# Editing a nanobody against a DUF1353 domain-containing protein from Marinobacter

Target sequence: MDTTVLQGGKWFSDLVHKYVENGQWVLTQSLFYFGTADPVIVPAGFRTDLDSVPRVPVVYAAFKGRAVRAAVVHDYLYASQQGKRFADQTFLKAMKHEGVPARWRYPIYWAVVLFGGSIYERKRS

Starting nanobody, numbered sequentially along the chain: QVQLVESGGGLVQAGGSLRLSCAASGFTHIIELTAWYRQAPGKEREWVAAINELTGAIKYADSVKGRFTISRDNAKNTVYLQMNSLKPEDTAVYYCYVYAGRGYWGQGTQVTVSA

The predicted pose of the binder on its target:
């Protein structure tokens, strides 16, 4: 079996997804994040529109797709109701491990801290 | 029943080697990921190495890259962590983690590296 050593810090895999409709995406492979004491696994089949994260074009361009993994983790933690504070703190950490500079990751983090409450409550089952 | 059995821990002098084993049994779902974590006294548990069981991809934490090697014996359903050039800062309880529909942790094995 060939083995491949991946790059990317605390991330095990690239985001593998496809567009479904109406701004929705679905993961076609599980996403593994190792930056927390327990790994965060976003399972294959998870559907998201990334609505828990600000859609600012400059932020998207700066991340070159890496921000999407952190955003997927954040949206999953909101959807699975794992605690808003934990989800927001994990998002900050995940952005750091994507290489997002402090001048961008902190404003993004504070945006979800200050304005994400209604989104988090809307995802309550 | 699902079991993860870690073994191979112990006391070793700096510069020495140990091989940890994580034997998995009783799983009814396909194992997607096996990882090693460690927790040193007074520190948060941290990731060490992982193997994607579906693709064969392997990844190491920067602190162990080049010294530790993760491998799998499919016939024994066992994942190994070969730890070479051990340092006192590698002293920790080492945990096996498996994801197969949900996460499972082993009980941990102590590794102590003396100066």

Every structure and outcome described here is a model's prediction, not an experimental result.

## Step 1: G56R/Y99T

The starting nanobody served as the reference, the best design so far. Its Gly56, in CDR2, grazed target Asp2, Thr3 and Thr4, while Tyr99, in CDR3, rested on target Ile41. G56R/Y99T was predicted to bind far less strongly and was discarded. Arg56 reached target Met1, but Thr99 only brushed Ile41, perhaps because threonine is too short to cover what a ring had covered.

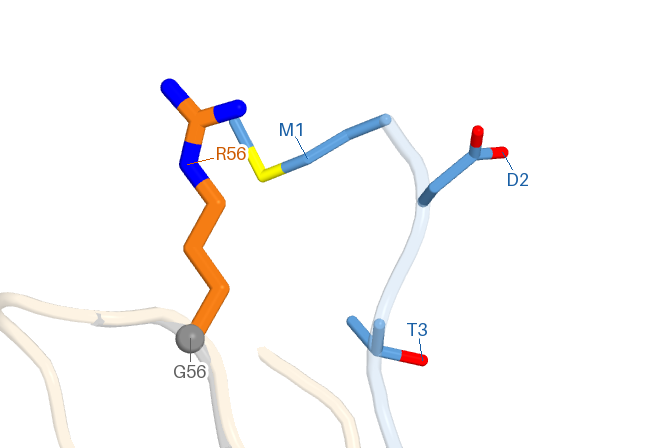
G56R near target Met1, Asp2 and Thr3, with the old side chain gray, the new one orange and target residues blue. Each close-up shows one of several predicted models, with close polar atoms joined by dashes; the description keeps to bonds found in a majority of the models.

## Step 2: N52D/I58F

In CDR2, Asn52 lay against target Phe12. Ile58 touched target Thr3 and made backbone hydrogen bonds with Thr4 and Leu6. The predicted interaction was essentially unaffected, and the reference stayed. Asp52 kept the Phe12 contact, whereas Phe58 merely grazed that ring and lost the backbone pairing. Binder Ala57 left Phe12, and Lys59 gained a hydrogen bond to its backbone. Pairing with the target's N-terminus therefore appeared dispensable.

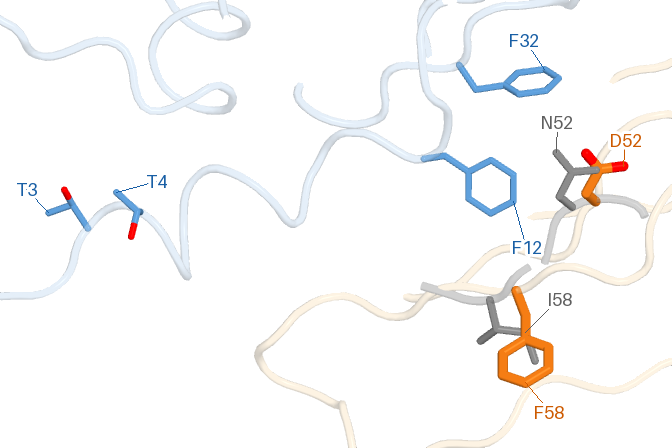
I58F and N52D with target Thr3, Thr4, Phe12 and Phe32.

## Step 3: L33I/I51N/G56F

Leu33, in CDR1, nestled against an aromatic patch of target Phe12, Phe32 and Phe34. In CDR2, Ile51 skimmed Phe12 and Gly56 the target's N-terminus. These edits were predicted to be detrimental to binding and were dropped. Ile33 no longer reached Phe34, Asn51 remained marginal and Phe56 found no steady partner. Binder Glu32, Ala57 and Tyr97 also lost contacts. Isoleucine branches closer to the backbone than leucine and may have fitted the patch less well.

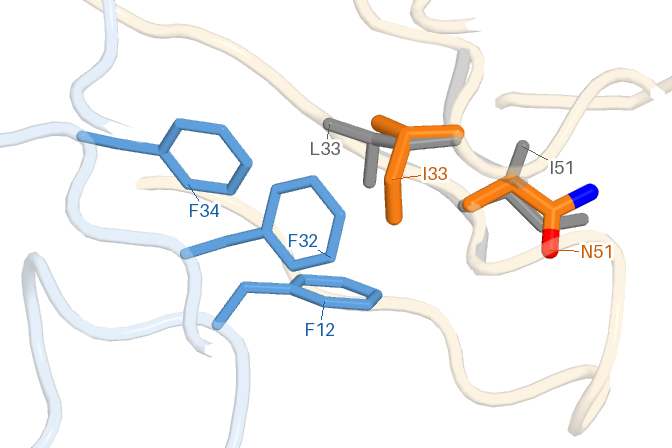
L33I and I51N with target Phe12, Phe32 and Phe34.

## Step 4: E32Y/K59L

Binder Glu32, in CDR1, hydrogen-bonded to target Ser30. Lys59, in CDR2, lay along target Leu6, Gly9, Trp11 and Phe12, bonding to the backbones of Gln7 and Trp11. The edits shifted predicted binding unfavorably and were not kept. Tyr32 met target Phe32, Leu59 made broad contacts, and binder Glu44 gained a salt bridge to target Lys93. These gains apparently did not repay the hydrogen bonds lost at both edited positions.

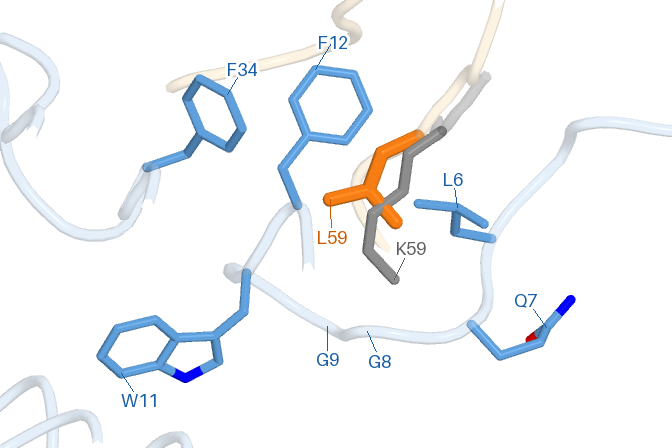
K59L among target Leu6, Gln7, Gly8, Gly9, Trp11, Phe12 and Phe34.

## Step 5: E32F/L33M/G56A

Here the edits replaced the binder's link to target Ser30 (Glu32), its contact with the aromatic patch (Leu33) and the peripheral Gly56. The variant appeared, in the model, to bind much more weakly and was set aside. The new phenylalanine had no steady contact, Met33 held target Phe32 and Phe34 but not Phe12, and Ala56 stayed marginal. Binder Ala57 also left Phe12. Losing the hydrogen bond together with coverage of that ring may have been responsible.

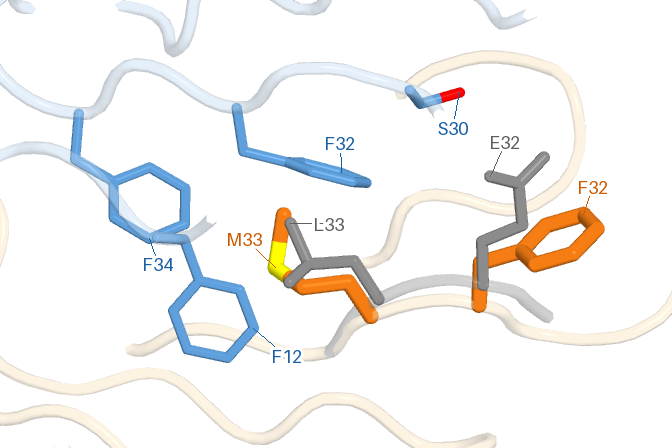
L33M and E32F with target Phe12, Ser30, Phe32 and Phe34.

## Step 6: E32G/L33T/T55M

Binder Glu32 and Leu33, facing target Ser30 and the aromatic patch, were changed along with CDR2 Thr55, which grazed target Asp2. The predicted interaction suffered, so the reference stood. Gly32 and Met55 made no lasting contact, and Thr33 missed target Phe34, as isoleucine had. Glycine has no side chain to offer Ser30, and threonine probably supplied too little nonpolar surface to the patch.

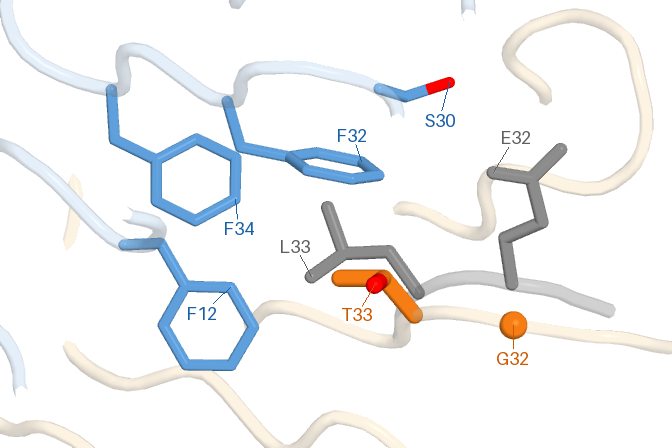
L33T and E32G with target Phe12, Ser30, Phe32 and Phe34.

## Step 7: E53L/I58W

In CDR2, Glu53 had no steady target contact, while Ile58 paired through its backbone with target Thr4 and Leu6. E53L/I58W was predicted to benefit binding and became the reference. Leu53 still had no partner, and Trp58 gave up the pairing and only brushed target Phe12. However, binder Glu32 and Tyr99 both gained contact with target Phe32. The benefit may thus have been indirect, and neither edit could be credited alone.

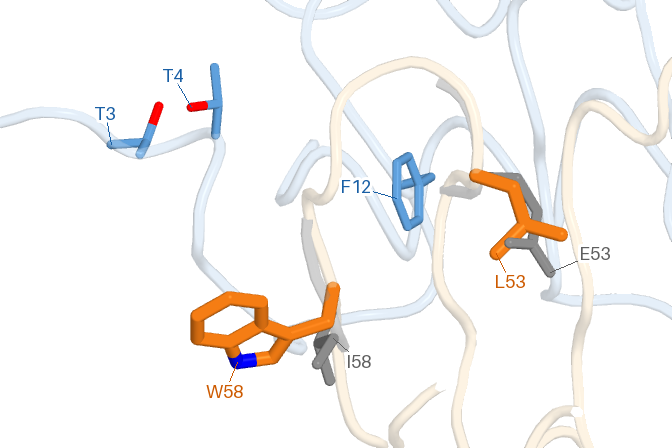
I58W and E53L with target Thr3, Thr4 and Phe12.

## Step 8: E32H/I51W/A57I

Binder Glu32 now touched target Phe32 as well as bonding to Ser30. Ile51 skimmed target Phe12, and Ala57 sat against it. Placed in the reference, these edits moved predicted binding unfavorably and were rejected. His32 kept the ring contact but not the hydrogen bond, a plausible cost. The larger Trp51 and Ile57 found no additional partners.

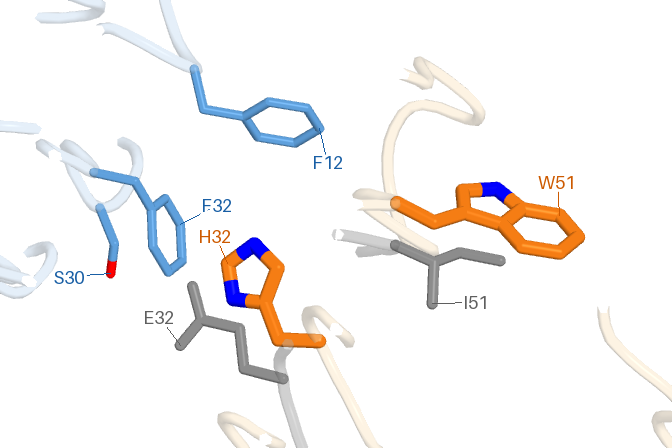
E32H and I51W with target Phe12, Ser30 and Phe32.

## Step 9: L33W/K59R/Y99K

Binder Leu33 occupied the aromatic patch, Lys59 touched target Phe12 and bonded to the Trp11 backbone, and Tyr99 covered target Phe32 and Ile41. The variant was expected to bind far less strongly and was discarded. It could not be placed reliably on the target, so its contacts were unknown. Tryptophan may have crowded the patch, while Lys99 would have brought charge to nonpolar strand residues.

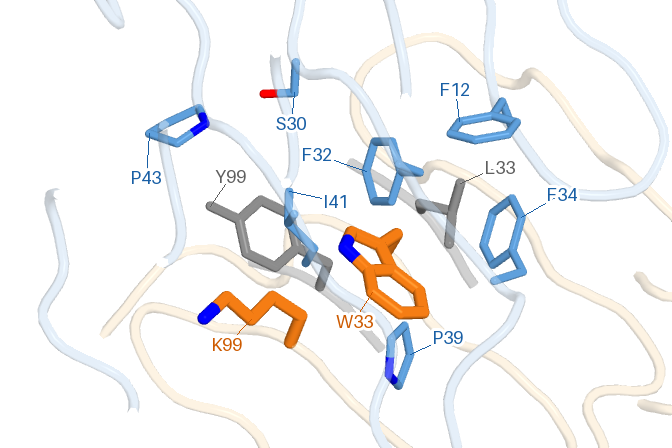
L33W and Y99K with target Phe12, Ser30, Phe32, Phe34, Pro39 and Ile41.

## Step 10: L33V/A50D/Y97R

Binder Leu33 and CDR2 Ala50 shared target Phe12 and Phe34, while CDR3 Tyr97 lay over target Pro39 and Ile41. The computed interaction suffered severely, and the edits were dropped. No dependable binding arrangement emerged. Valine shortened a hydrophobic contact, and the other edits put charges against nonpolar surfaces, where shedding water would probably be costly.

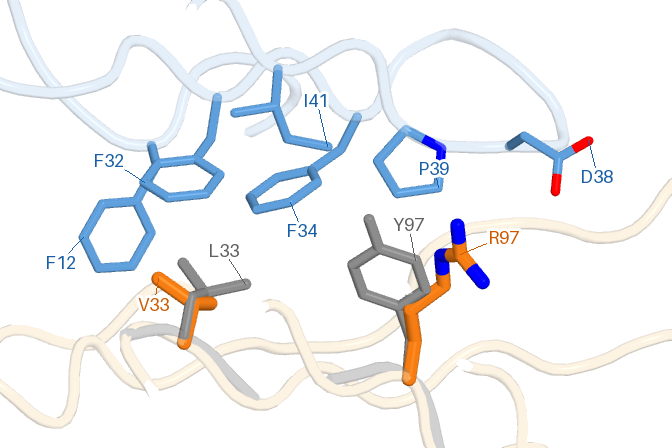
L33V and Y97R, overlaid on the reference pose, with target Phe12, Phe32, Phe34, Pro39 and Ile41.

## Step 11: E32T/Y97W

Binder Glu32 engaged target Ser30 and Phe32, and Tyr97 engaged target Pro39 and Ile41. Applied to this binder, the pair was predicted to be detrimental and was not retained. Trp97 kept both partners and added target Phe32 and Phe34, but Thr32 lost steady contact altogether. The missing Ser30 bond may have outweighed the broader packing, although tryptophan's own effect was not isolated.

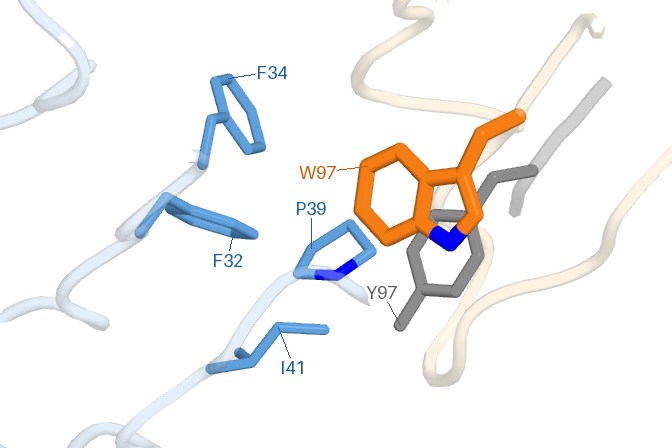
Y97W with target Phe32, Phe34, Pro39 and Ile41.

## Step 12: W58I/A100S/G103P

Binder Trp58, which brushed target Phe12, was returned to isoleucine. Ala100 and Gly103, in CDR3, had no steady target contacts. The edits shifted predicted binding sharply for the worse and were abandoned. Contacts at the edited positions were unchanged, though binder Tyr97 lost target Ile41. This hardly explained so large an effect, but replacing flexible glycine with proline may have distorted CDR3.

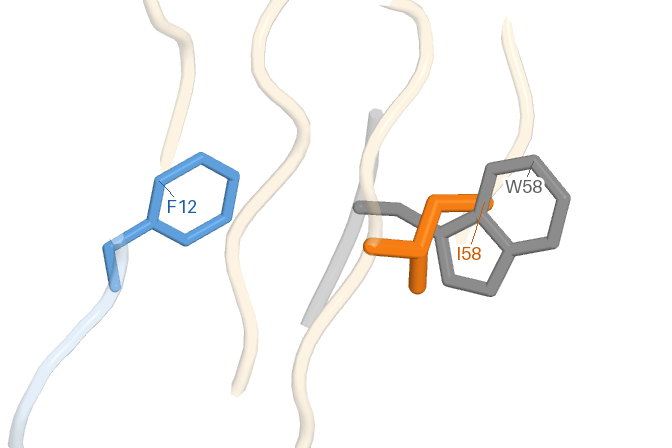
W58I beside target Phe12.

## Step 13: A57V/Y97R/Y99D

Binder Ala57 touched target Phe12, while Tyr97 and Tyr99 together covered target Phe32, Pro39 and Ile41. The modelled variant seemed to bind far more weakly, leaving the reference in place. Its position on the target was uncertain. Exchanging both rings for charged groups probably removed much of the cover for that hydrophobic surface.

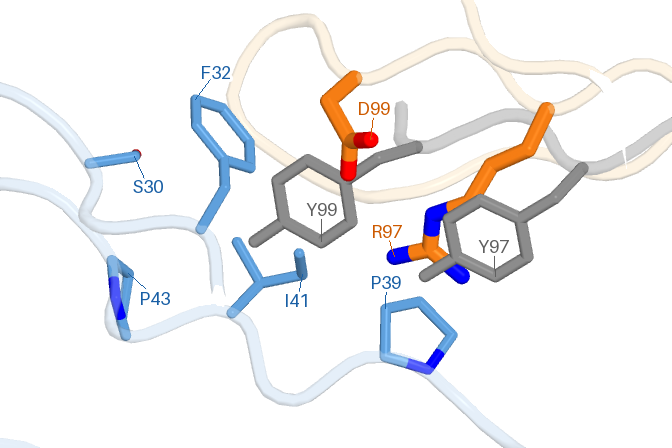
Y99D and Y97R with target Ser30, Phe32, Pro39, Ile41 and Pro43.

## Step 14: A50P/I51R

Binder Ala50 sat against target Phe12 and Phe34, and Ile51 only skimmed Phe12. The predicted interaction suffered, and the pair was discarded. Pro50 and Arg51 kept those contacts, but the nanobody shifted. Binder Asn52 gained a bond to the Phe12 backbone, while framework Arg45 and Trp105 lost hydrogen bonds to the target's Ala37 backbone and Asp38, respectively. Loosening this framework anchor may have been the greater effect.

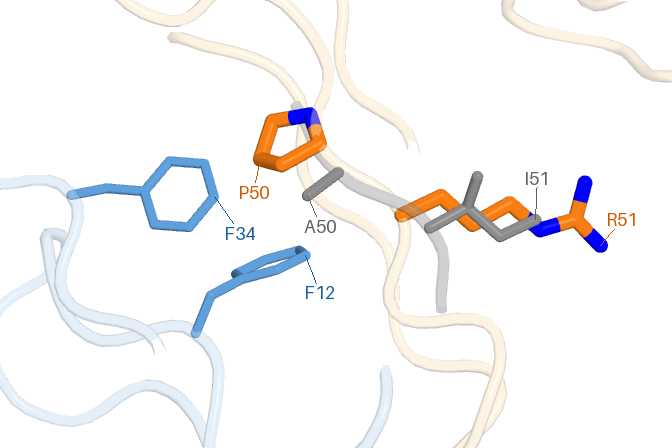
A50P and I51R with target Phe12 and Phe34.

## Step 15: N52L/K59R/Y99R

Binder Asn52 and Lys59 both touched target Phe12, with Lys59 also bonding to the Trp11 backbone. Tyr99 lay on target Phe32 and Ile41. The combination was predicted to be highly detrimental and was rejected. Arg59 reproduced lysine's contacts and Leu52 added Phe32, but Arg99 retained only Ile41, and binder Glu32 lost both Ser30 and Phe32. The damage therefore seemed to center on positions 99 and 32.

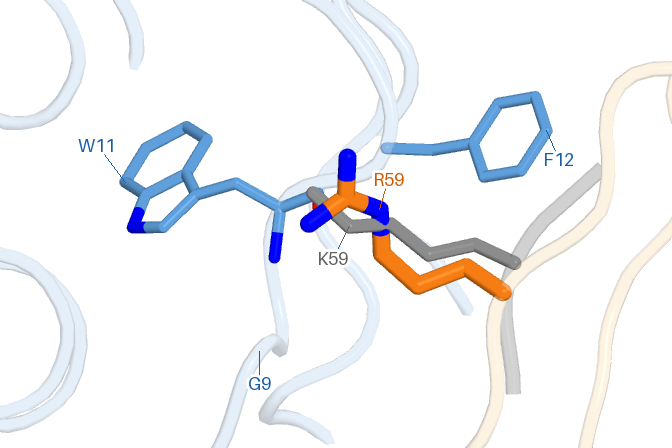
K59R with target Gly9, Trp11 and Phe12.

## Step 16: L33P/K59S/Y99N

These edits replaced binder Leu33 on the aromatic patch, Lys59 at the target's Trp11 backbone, and Tyr99 on target Phe32 and Ile41. They shifted predicted binding very unfavorably and were not kept. The model settled on no trustworthy complex. Each replacement was smaller, so lost reach and packing were likely causes, and proline may also have strained CDR1.

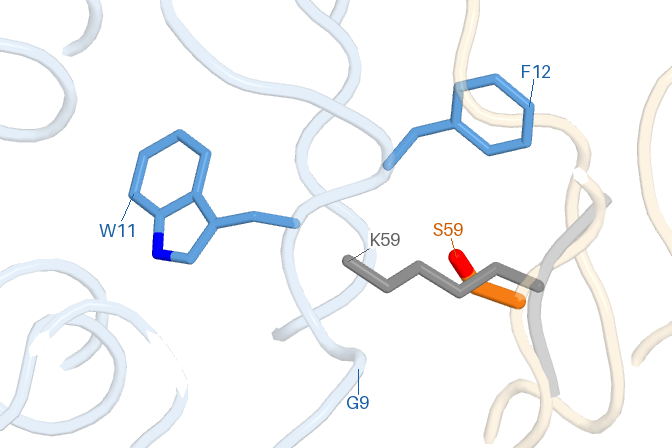
K59S, overlaid on the reference pose, with target Gly9, Trp11 and Phe12.

## Step 17: H29Y/T55D/A57E

Binder His29, in CDR1, and Thr55 had no steady target contact, while Ala57 touched target Phe12. The variant was predicted to bind more strongly and became the reference. Tyr29 remained without a partner, and Asp55 and Glu57 lay near target Asp14, where like charges should repel. The nanobody shifted, however. Its Leu33 and Ala50 left Phe12 and its Glu32 left Phe32, while its Trp47, Asn52 and Leu54 gained target Trp11, Phe32 and Gln29, respectively. The new seating may have helped, but the edited residues' own contacts did not explain the gain.

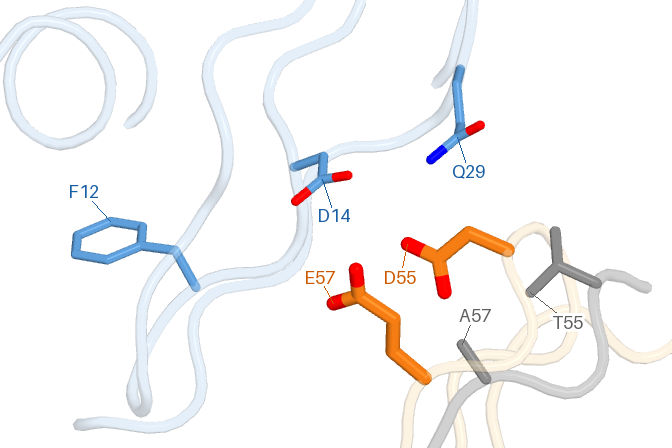
T55D and A57E with target Phe12, Asp14 and Gln29.

## Step 18: L54P/Y97D/Y99F

In the new reference, CDR2 Leu54 touched target Gln29, Tyr97 target Pro39, and Tyr99 target Ile41. The predicted interaction suffered greatly, and the edits were dropped. No reliable placement was found. Phe99 preserved a ring, so the charge at 97 or the rigid proline at 54 seemed likelier causes, although a role for Tyr99's hydroxyl could not be excluded.

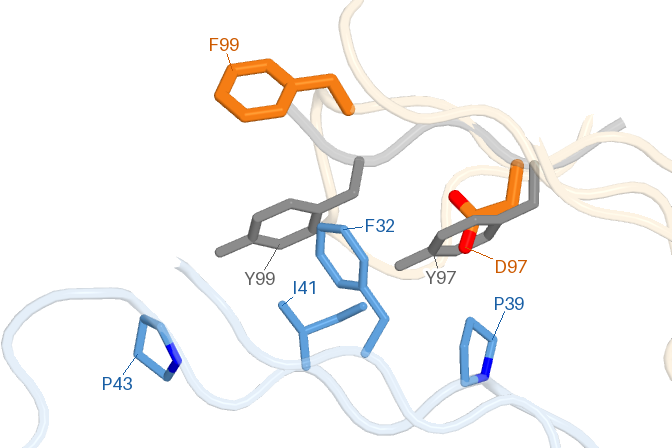
Y99F and Y97D, overlaid on the reference pose, with target Phe32, Pro39, Ile41 and Pro43.

## Step 19: E32M/L33S/Y97V

Binder Glu32 bonded to target Ser30, Leu33 lay against target Phe32 and Phe34, and Tyr97 covered target Pro39. The edits were predicted to be severely detrimental and were discarded. The binding geometry was again unresolved. Methionine is a poor hydrogen-bond partner, and serine and valine probably left hydrophobic surface uncovered.

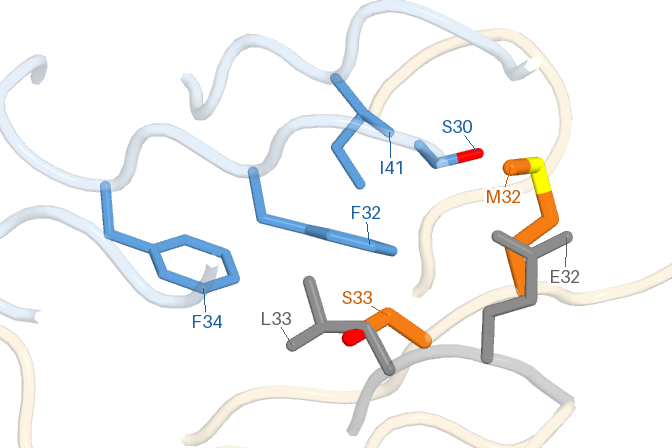
L33S and E32M with target Ser30, Phe32, Phe34 and Ile41.

## The resulting design

The best design carried H29Y/E53L/T55D/A57E/I58W, from steps 7 and 17. It had a confidently modelled interface and was predicted to bind far better than the start.

Final sequence: QVQLVESGGGLVQAGGSLRLSCAASGFTYIIELTAWYRQAPGKEREWVAAINLLDGEWKYADSVKGRFTISRDNAKNTVYLQMNSLKPEDTAVYYCYVYAGRGYWGQGTQVTVSA

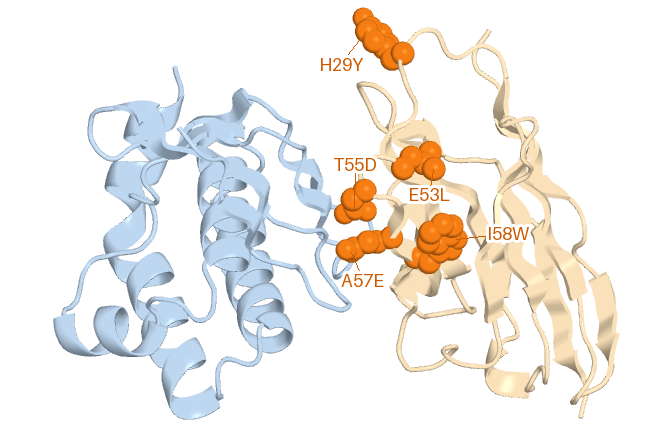
The final complex, with the target pale blue, the binder pale orange and side chains that differ from the start as orange spheres.

## What the predictions favored

The predictions favored nonpolar cover for the target's hydrophobic face: binder Leu33 on Phe32 and Phe34, a small Ala50 beside Phe34, and the rings of Tyr97 and Tyr99 on Pro39 and Ile41. Polar support came from binder Glu32 bonding to target Ser30 and from the long Lys59 reaching the target's loop backbone, finally at Gly9. Every variant that replaced one of these residues was predicted to bind worse, though always alongside other edits.

The unedited framework also carried the interface. Binder Trp47 lay on target Lys10, Trp11 and Phe34, Tyr37 and Trp105 met target Pro39, and Arg45 and Asp62 formed salt bridges with target Asp38 and Lys10, respectively.

The predictions argued against charged or small residues at binder positions 97 and 99, charge at 50, reshaping Leu33 and giving up the Ser30 bond. Every proline-containing variant also fared worse. Predicted gains came from combined edits at the margins of the interface, mostly in CDR2, that left these central side chains in place.